# Shaping a nanobody against an HPt domain-containing protein

The target is an HPt domain-containing protein: MLPMNPSPEDSPDQDLSPLLSERLGMESFKPLLASYVGSFIEQAEKIDLALEQANPIDLRTVVHQLKGTGGGYGYPELTRVAAICEQALVEAGPEGTRDKTVLAALHELRILMRRARAGLDQG

The starting nanobody, numbered sequentially along its chain: EVQLVESGGGLVQPGGSLRLSCTTSTSIFISSVMGWYRQAPGKQRELVASITGYEPLLYADSMKGRFTISRDNARNTVFLEMNNLTTEDTAVYYCNAVIRRRGGPFRDYWGQGTQVTVSS

A model of the two together, with the target as the first chain:
Amino acid sequence: MLPMNPSPEDSPDQDLSPLLSERLGMESFKPLLASYVGSFIEQAEKIDLALEQANPIDLRTVVHQLKGTGGGYGYPELTRVAAICEQALVEAGPEGTRDKTVLAALHELRILMRRARAGLDQG
Amino acid sequence: EVQLVESGGGLVQPGGSLRLSCTTSTSIFISSVMGWYRQAPGKQRELVASITGYEPLLYADSMKGRFTISRDNARNTVFLEMNNLTTEDTAVYYCNAVIRRRGGPFRDYWGQGTQVTVSS
């Protein structure tokens, strides 16, 4: 097979490479960063419960918190994807937990959170 | 352009089973959230089941325990196993993929649909 290099944006969403915080070089910030990323397990559980219960209000609460905090902890893409997810939730209304864009954005959010956890193990 | 091709629909008796397949034209399936939707005559299109690149994500309440979504990443194919079918399951079933390129918006793609008819 000859080498073929598809664009990086065509890569699968299974990219699990570590995601390093832009704040990782600040030694005094590391305990706060670890606590923030440690909370992702609980936040993922809240997402799962909101989907199971078809509760778009609870889902939006988690997504809104990720949108509001990601950039400050050095994860700007987390904020960007959470913003897309929140907007899709607003537009979908009561059926937001079934909206195809919401579901796709949640998948990317979970990947980013997993990658952020892996990034702390390296730092 | 991403293309989705459904197959496996047909006529089946109540209590019967069918397996639907959806094959994508590229490996975008790994980087997307895919799902099955259905539309019965005179009704709005509704979610049946959704799957990530790793595992099932969501089933509609009325499908729990009867329908199973799965995927074969090597073949770029998503399946919907439908068991214990009733006439209420008669509809056109559509495959959907939602994809985001880095830095871009989410975009959705639909197949043309496959008819499932449950009758005596």

Every structure and outcome here is a computer prediction, and none is a laboratory measurement.

## CDR3 beside target Lys100

Q: Binder Val98 rests against target Lys100 and Ala104. The change V98F would impair predicted recognition of the target. True?

A: Not true; recognition is predicted to improve greatly. Phe98 keeps both contacts and adds target Thr101, while binder Tyr37 and Asn96 gain hydrogen bonds to Lys100. The ring probably fills space that valine leaves open. This variant becomes the template, the best design so far, on which further changes are made.

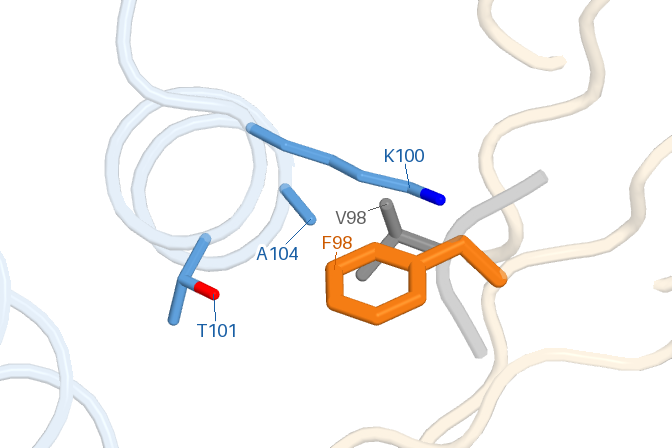
V98F with target Lys100, Thr101 and Ala104, showing the old side chain in gray, the new in orange and the target's residues in blue. Throughout, dashed lines are the polar contacts of just the one model drawn; the description keeps to bonds found in a majority of the models.

## Around target Leu103 and His107

Q: Binder Thr52, in CDR2, touches target His107. Does T52R weaken or strengthen binding?

A: It weakens predicted binding sharply. Arg52 still meets His107 but also lies against the like-charged target Arg110. The binder shifts, and its Tyr54 loses His107. Extra bulk is a likely cause, perhaps compounded by repulsion.

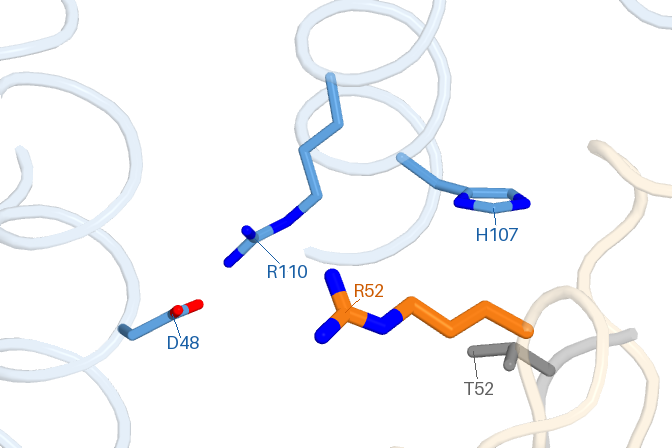
T52R with target Asp48, His107 and Arg110.

Q: Binder Leu57, also in CDR2, leans on target Leu103. Rank L57V against the template: which binds more strongly?

A: The template is predicted to. Val57 only grazes Leu103, the pose moves, and binder Asn96 loses its hydrogen bond to target Lys100. Valine seems too short to reproduce leucine's fit.

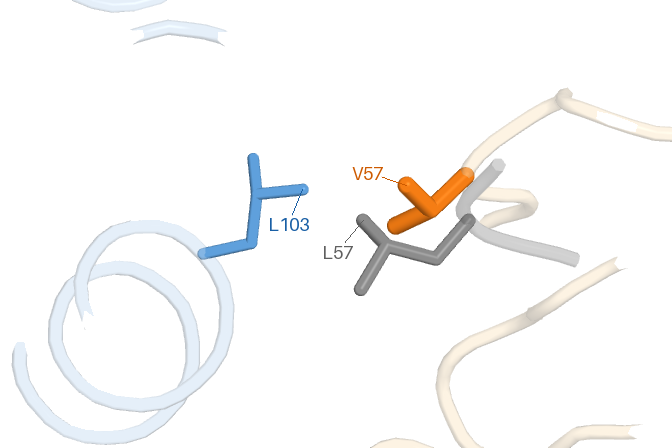
L57V with target Leu103.

Q: Binder Ser32, in CDR1, brushes target His107, while Leu57 meets target Leu103. What do you predict for target engagement with S32T and L57I together?

A: Probably weaker engagement. Ile57 still reaches Leu103, but Thr32 has no stable contact and the binder's Asn96 hydrogen bond disappears. Side-chain shape may matter at 57, although either change could be responsible.

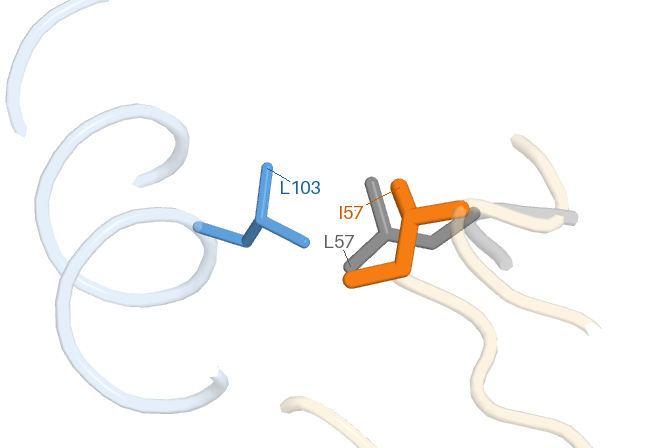
L57I with target Leu103.

## Along the target helix from Lys100 to Ile111

Q: Binder Ser31 lightly touches target His107 and Ile111, and Phe106 in CDR3 lies across target Ile84, Thr101, Ala104, Ala105 and Glu108. Could S31E with F106Y boost binding?

A: No, predicted binding stays about level, and the template is unchanged. Glu31 contacts Ile111, and Tyr106 hydrogen-bonds to Glu108 and the Ala105 backbone. However, the pose shifts and the binder's Asn96 bond is lost, so gains and losses may cancel. New hydrogen bonds must also repay the cost of displacing water.

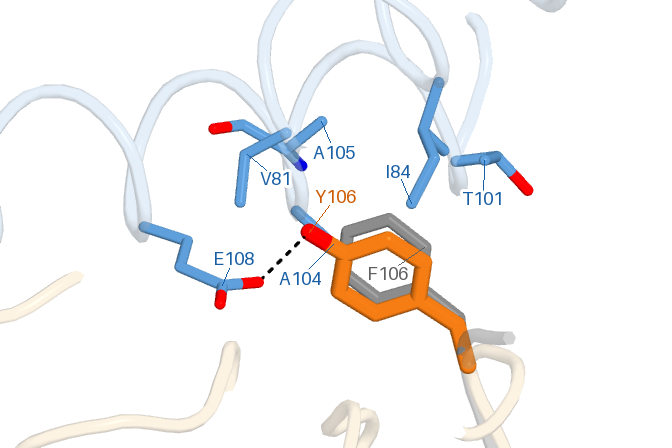
F106Y, with the old binder laid onto the new pose, among target Ile84, Thr101, Ala104, Ala105 and Glu108.

Q: Return to binder Leu57 and its partner, target Leu103. Would the L57Y variant bind better or worse than the template?

A: Worse, by prediction. Tyr57 finds no lasting contact, and binder Arg100 and Phe106 lose their packing against target Glu108. The larger, more polar ring probably fits poorly in leucine's place.

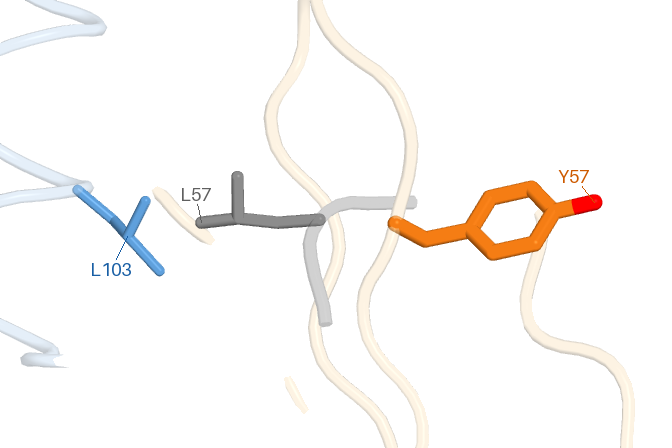
L57Y with target Leu103.

Q: Binder Thr52 sits against target His107. T52Y would impair predicted recognition. True?

A: True, and the predicted loss is large. Tyr52 touches His107, but binder Tyr54 loses that contact, just as it does with Arg52. Two chemically different large residues share this effect, suggesting that room at 52 is limited.

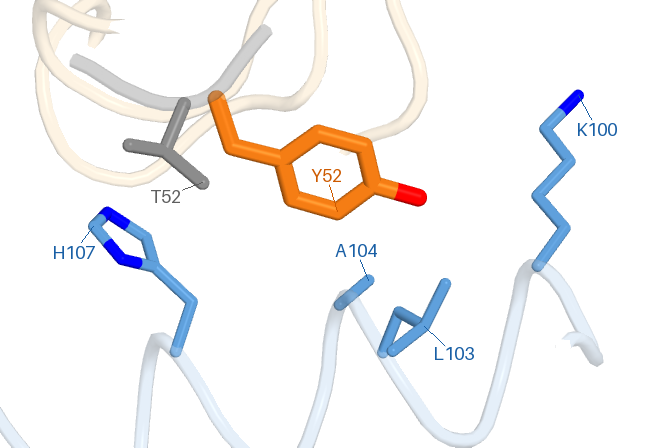
T52Y with target Lys100, Leu103, Ala104 and His107.

## CDR1 and the target's N-terminal region

Q: Binder Ile30 contacts target Leu16 and hydrogen-bonds through its backbone to target His107, while binder Asn96 bonds to target Lys100. Does I30Y with N96Q weaken or strengthen binding?

A: The pair weakens modelled binding. Tyr30 keeps the backbone bond but gives up Leu16, and the longer Gln96 scarcely contacts Lys100. Either loss could contribute.

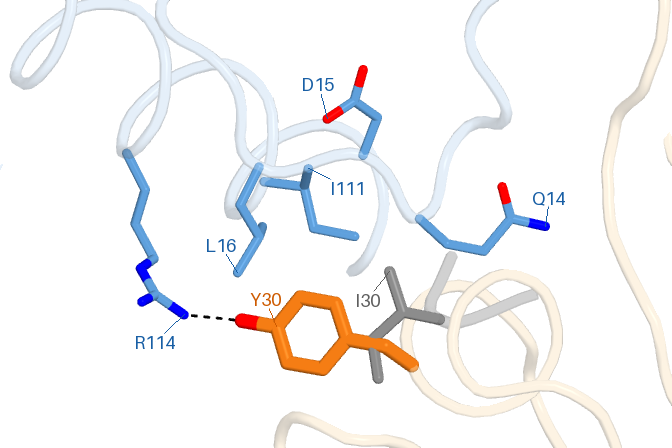
I30Y with target Gln14, Asp15, Leu16, Ile111 and Arg114.

Q: Binder Ser27 and Phe29 have no consistent partners on the target. Rank S27H with F29H against the template: which binds more strongly?

A: The variant is predicted to be stronger, and it becomes the template. His27 touches target Pro12 and hydrogen-bonds to target Asp15. His29 also meets Asp15, and binder Ile30 gains a backbone bond to it. Histidine can donate a hydrogen bond to a carboxylate, and the pair plausibly anchors CDR1 here, though neither change earns the credit alone.

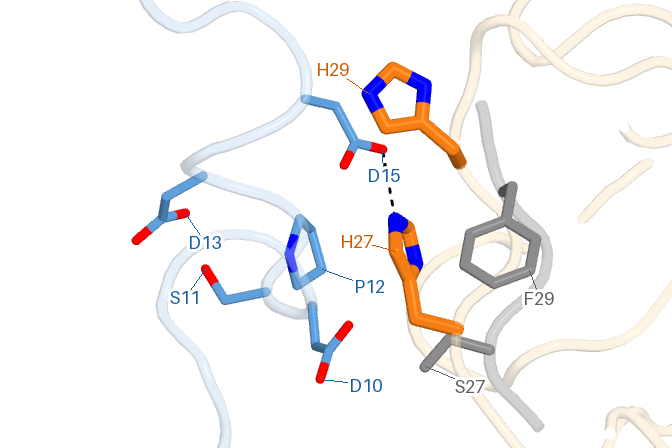
S27H and F29H with target Asp10, Ser11, Pro12, Asp13 and Asp15.

## The binder's loops across the helical face

Q: Binder Ser31 now contacts target Glu108 and Ile111, and Phe98 covers target Lys100, Thr101 and Ala104. What do you predict for engagement with S31K and F98I?

A: Probably far weaker engagement. The prediction cannot place this variant reliably on the target, so no contacts explain the result. Losing the ring at 98 is a reasonable suspect given V98F, but Lys31 may share the blame.

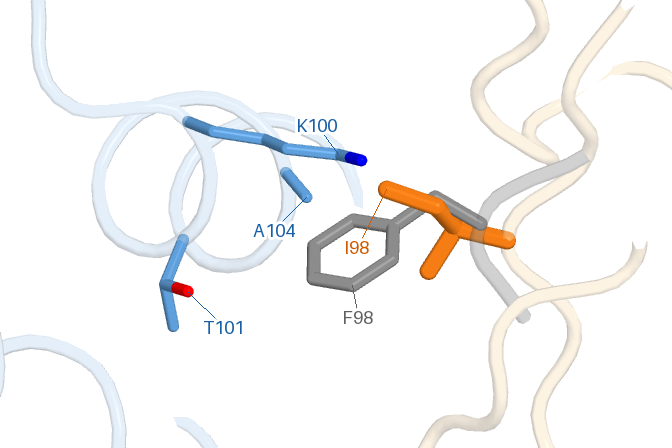
F98I, with the variant laid onto the earlier design's pose, beside target Lys100, Thr101 and Ala104.

Q: Binder Leu57 rests on target Leu103, and Gly104 in CDR3 skims target Ile84. Could L57F with G104R boost binding?

A: No, it is expected to reduce binding. Phe57 retains Leu103, Arg104 has no regular partner, and binder Arg102 loses its packing against target Glu77. The cause is unclear, although every replacement of Leu57 so far has accompanied a decline.

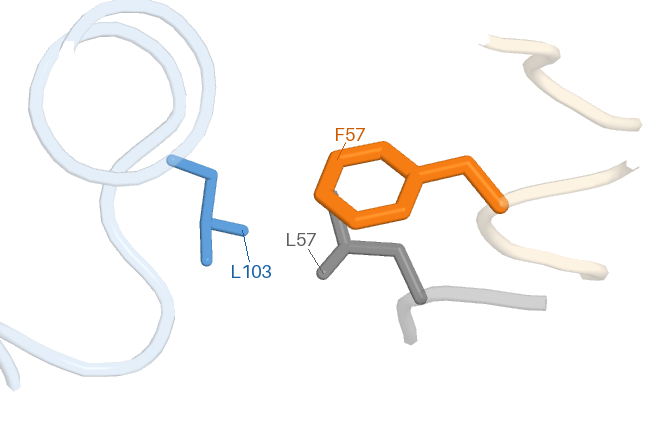
L57F with target Leu103.

Q: Binder Ile28 and Gly104 make only glancing contact with target Asp15 and Ile84, respectively. Would I28V with G104E bind better or worse than the template?

A: Neither; predicted binding is about the same, and the template stays. Val28 still just brushes Asp15, and Glu104 holds no stable contact. Both positions seem peripheral enough to tolerate these changes.

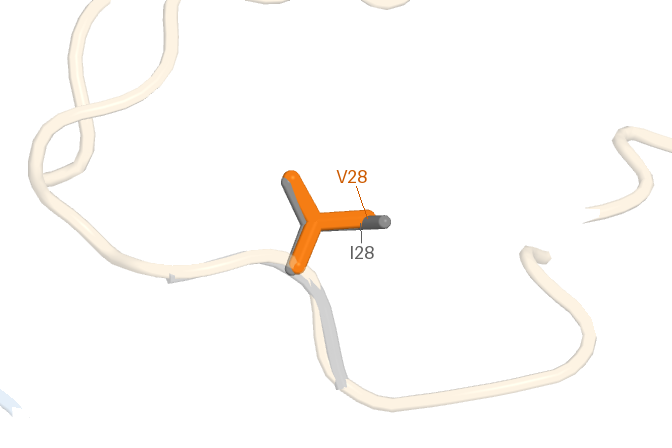
I28V, with no target residue close enough to be drawn.

Q: Binder Ser32 grazes target His107, and Tyr54 in CDR2 now hydrogen-bonds to target Arg114. S32Y with Y54F would impair predicted recognition. True?

A: Not true; computed recognition improves, and both changes enter the template. Phe54 lacks the hydroxyl for that bond but nestles against target His107, Ile111 and Arg114. Tyr32 has no persistent target contact. Broader packing by the less polar ring at 54 may explain the gain, though Tyr32 could help indirectly.

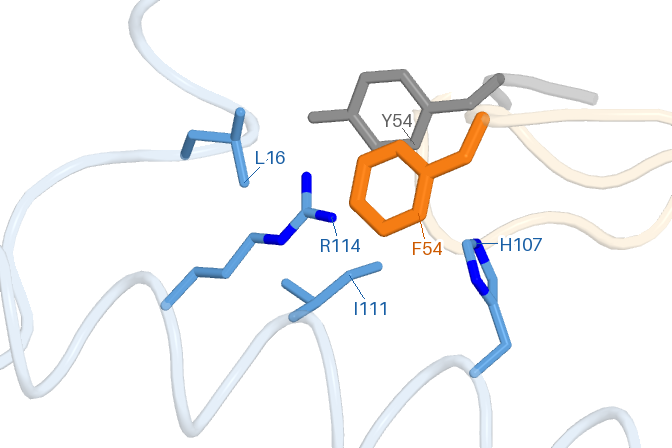
Y54F with target Leu16, His107, Ile111 and Arg114.

## Target Glu77, Glu108 and Asp15

Q: Binder Arg100, in CDR3, forms salt bridges with target Glu77 and Glu108 and touches target Ile84. Binder Ser31 now only skims target His107, Glu108 and Ile111. Does S31N with R100F weaken or strengthen binding?

A: It greatly weakens predicted binding. Asn31 remains marginal, while Phe100 contacts target Val81, Ile84 and Glu108 but cannot form salt bridges. Binder His27 and Tyr37 also lose their hydrogen bonds. Removing a positive charge between two acids is the likelier cause, though it is not tested alone.

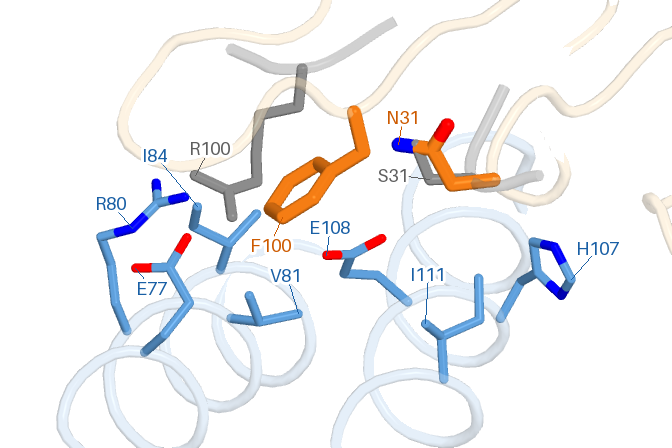
R100F and S31N with target Glu77, Val81, Ile84, His107, Glu108 and Ile111.

Q: Binder His29 touches target Asp15. Binder Ile30 lies against target Asp15, Leu16 and Ile111, with backbone bonds to Asp15 and His107. Rank H29P with I30P against the template: which binds more strongly?

A: The template, by a wide predicted margin. Pro29 only grazes target Asp13, and Pro30 keeps just the His107 bond. The pose shifts, and binder His27 lets go of Asp15. Proline lacks a backbone NH and restricts loop shape, which probably undoes the hold on Asp15.

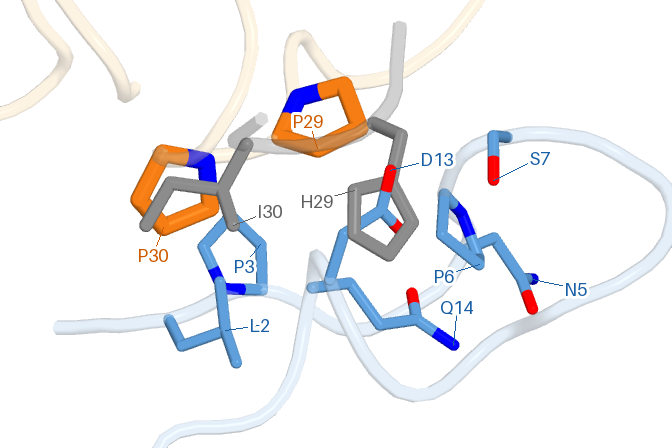
H29P and I30P with target residues including Pro6, Ser7, Asp13 and Gln14.

## The whole interface

The best design carries S27H, F29H, S32Y, Y54F and V98F, and is predicted to bind far better than the starting nanobody.

Its sequence: EVQLVESGGGLVQPGGSLRLSCTTSTHIHISYVMGWYRQAPGKQRELVASITGFEPLLYADSMKGRFTISRDNARNTVFLEMNNLTTEDTAVYYCNAFIRRRGGPFRDYWGQGTQVTVSS

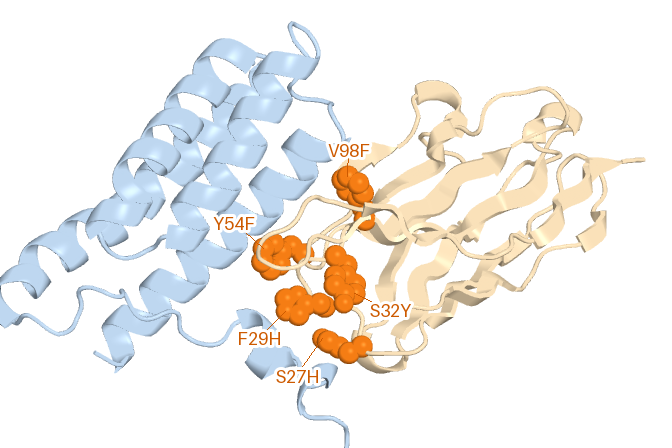
The final complex, with the target pale blue, the binder pale orange and side chains that differ from the start as orange spheres.

The predictions favor aromatic rings along the target's helical face: binder Phe98 over target Lys100, Thr101 and Ala104, and binder Phe106 over target Ile84, Ala104 and Ala105. Tyrosine at 106 appears tolerated alongside S31E. Binder Phe54, introduced with Tyr32, covers target His107, Ile111 and Arg114. Nearby, the binder does best with a small threonine at 52 and a leucine at 57.

Around this core, they favor partners for the target's charges. Binder Arg100 bridges target Glu77 and Glu108, and binder Tyr37, Asn96 and Asp108 surround target Lys100. In CDR1, His27, His29 and the Ile30 backbone hold target Asp15.

They argue against bulky residues at binder position 52 and against the replacements tried for Leu57. On evidence from paired changes, they also discourage removing the ring at 98 or the charge at 100, combining I30Y with N96Q, and placing prolines at 29 and 30.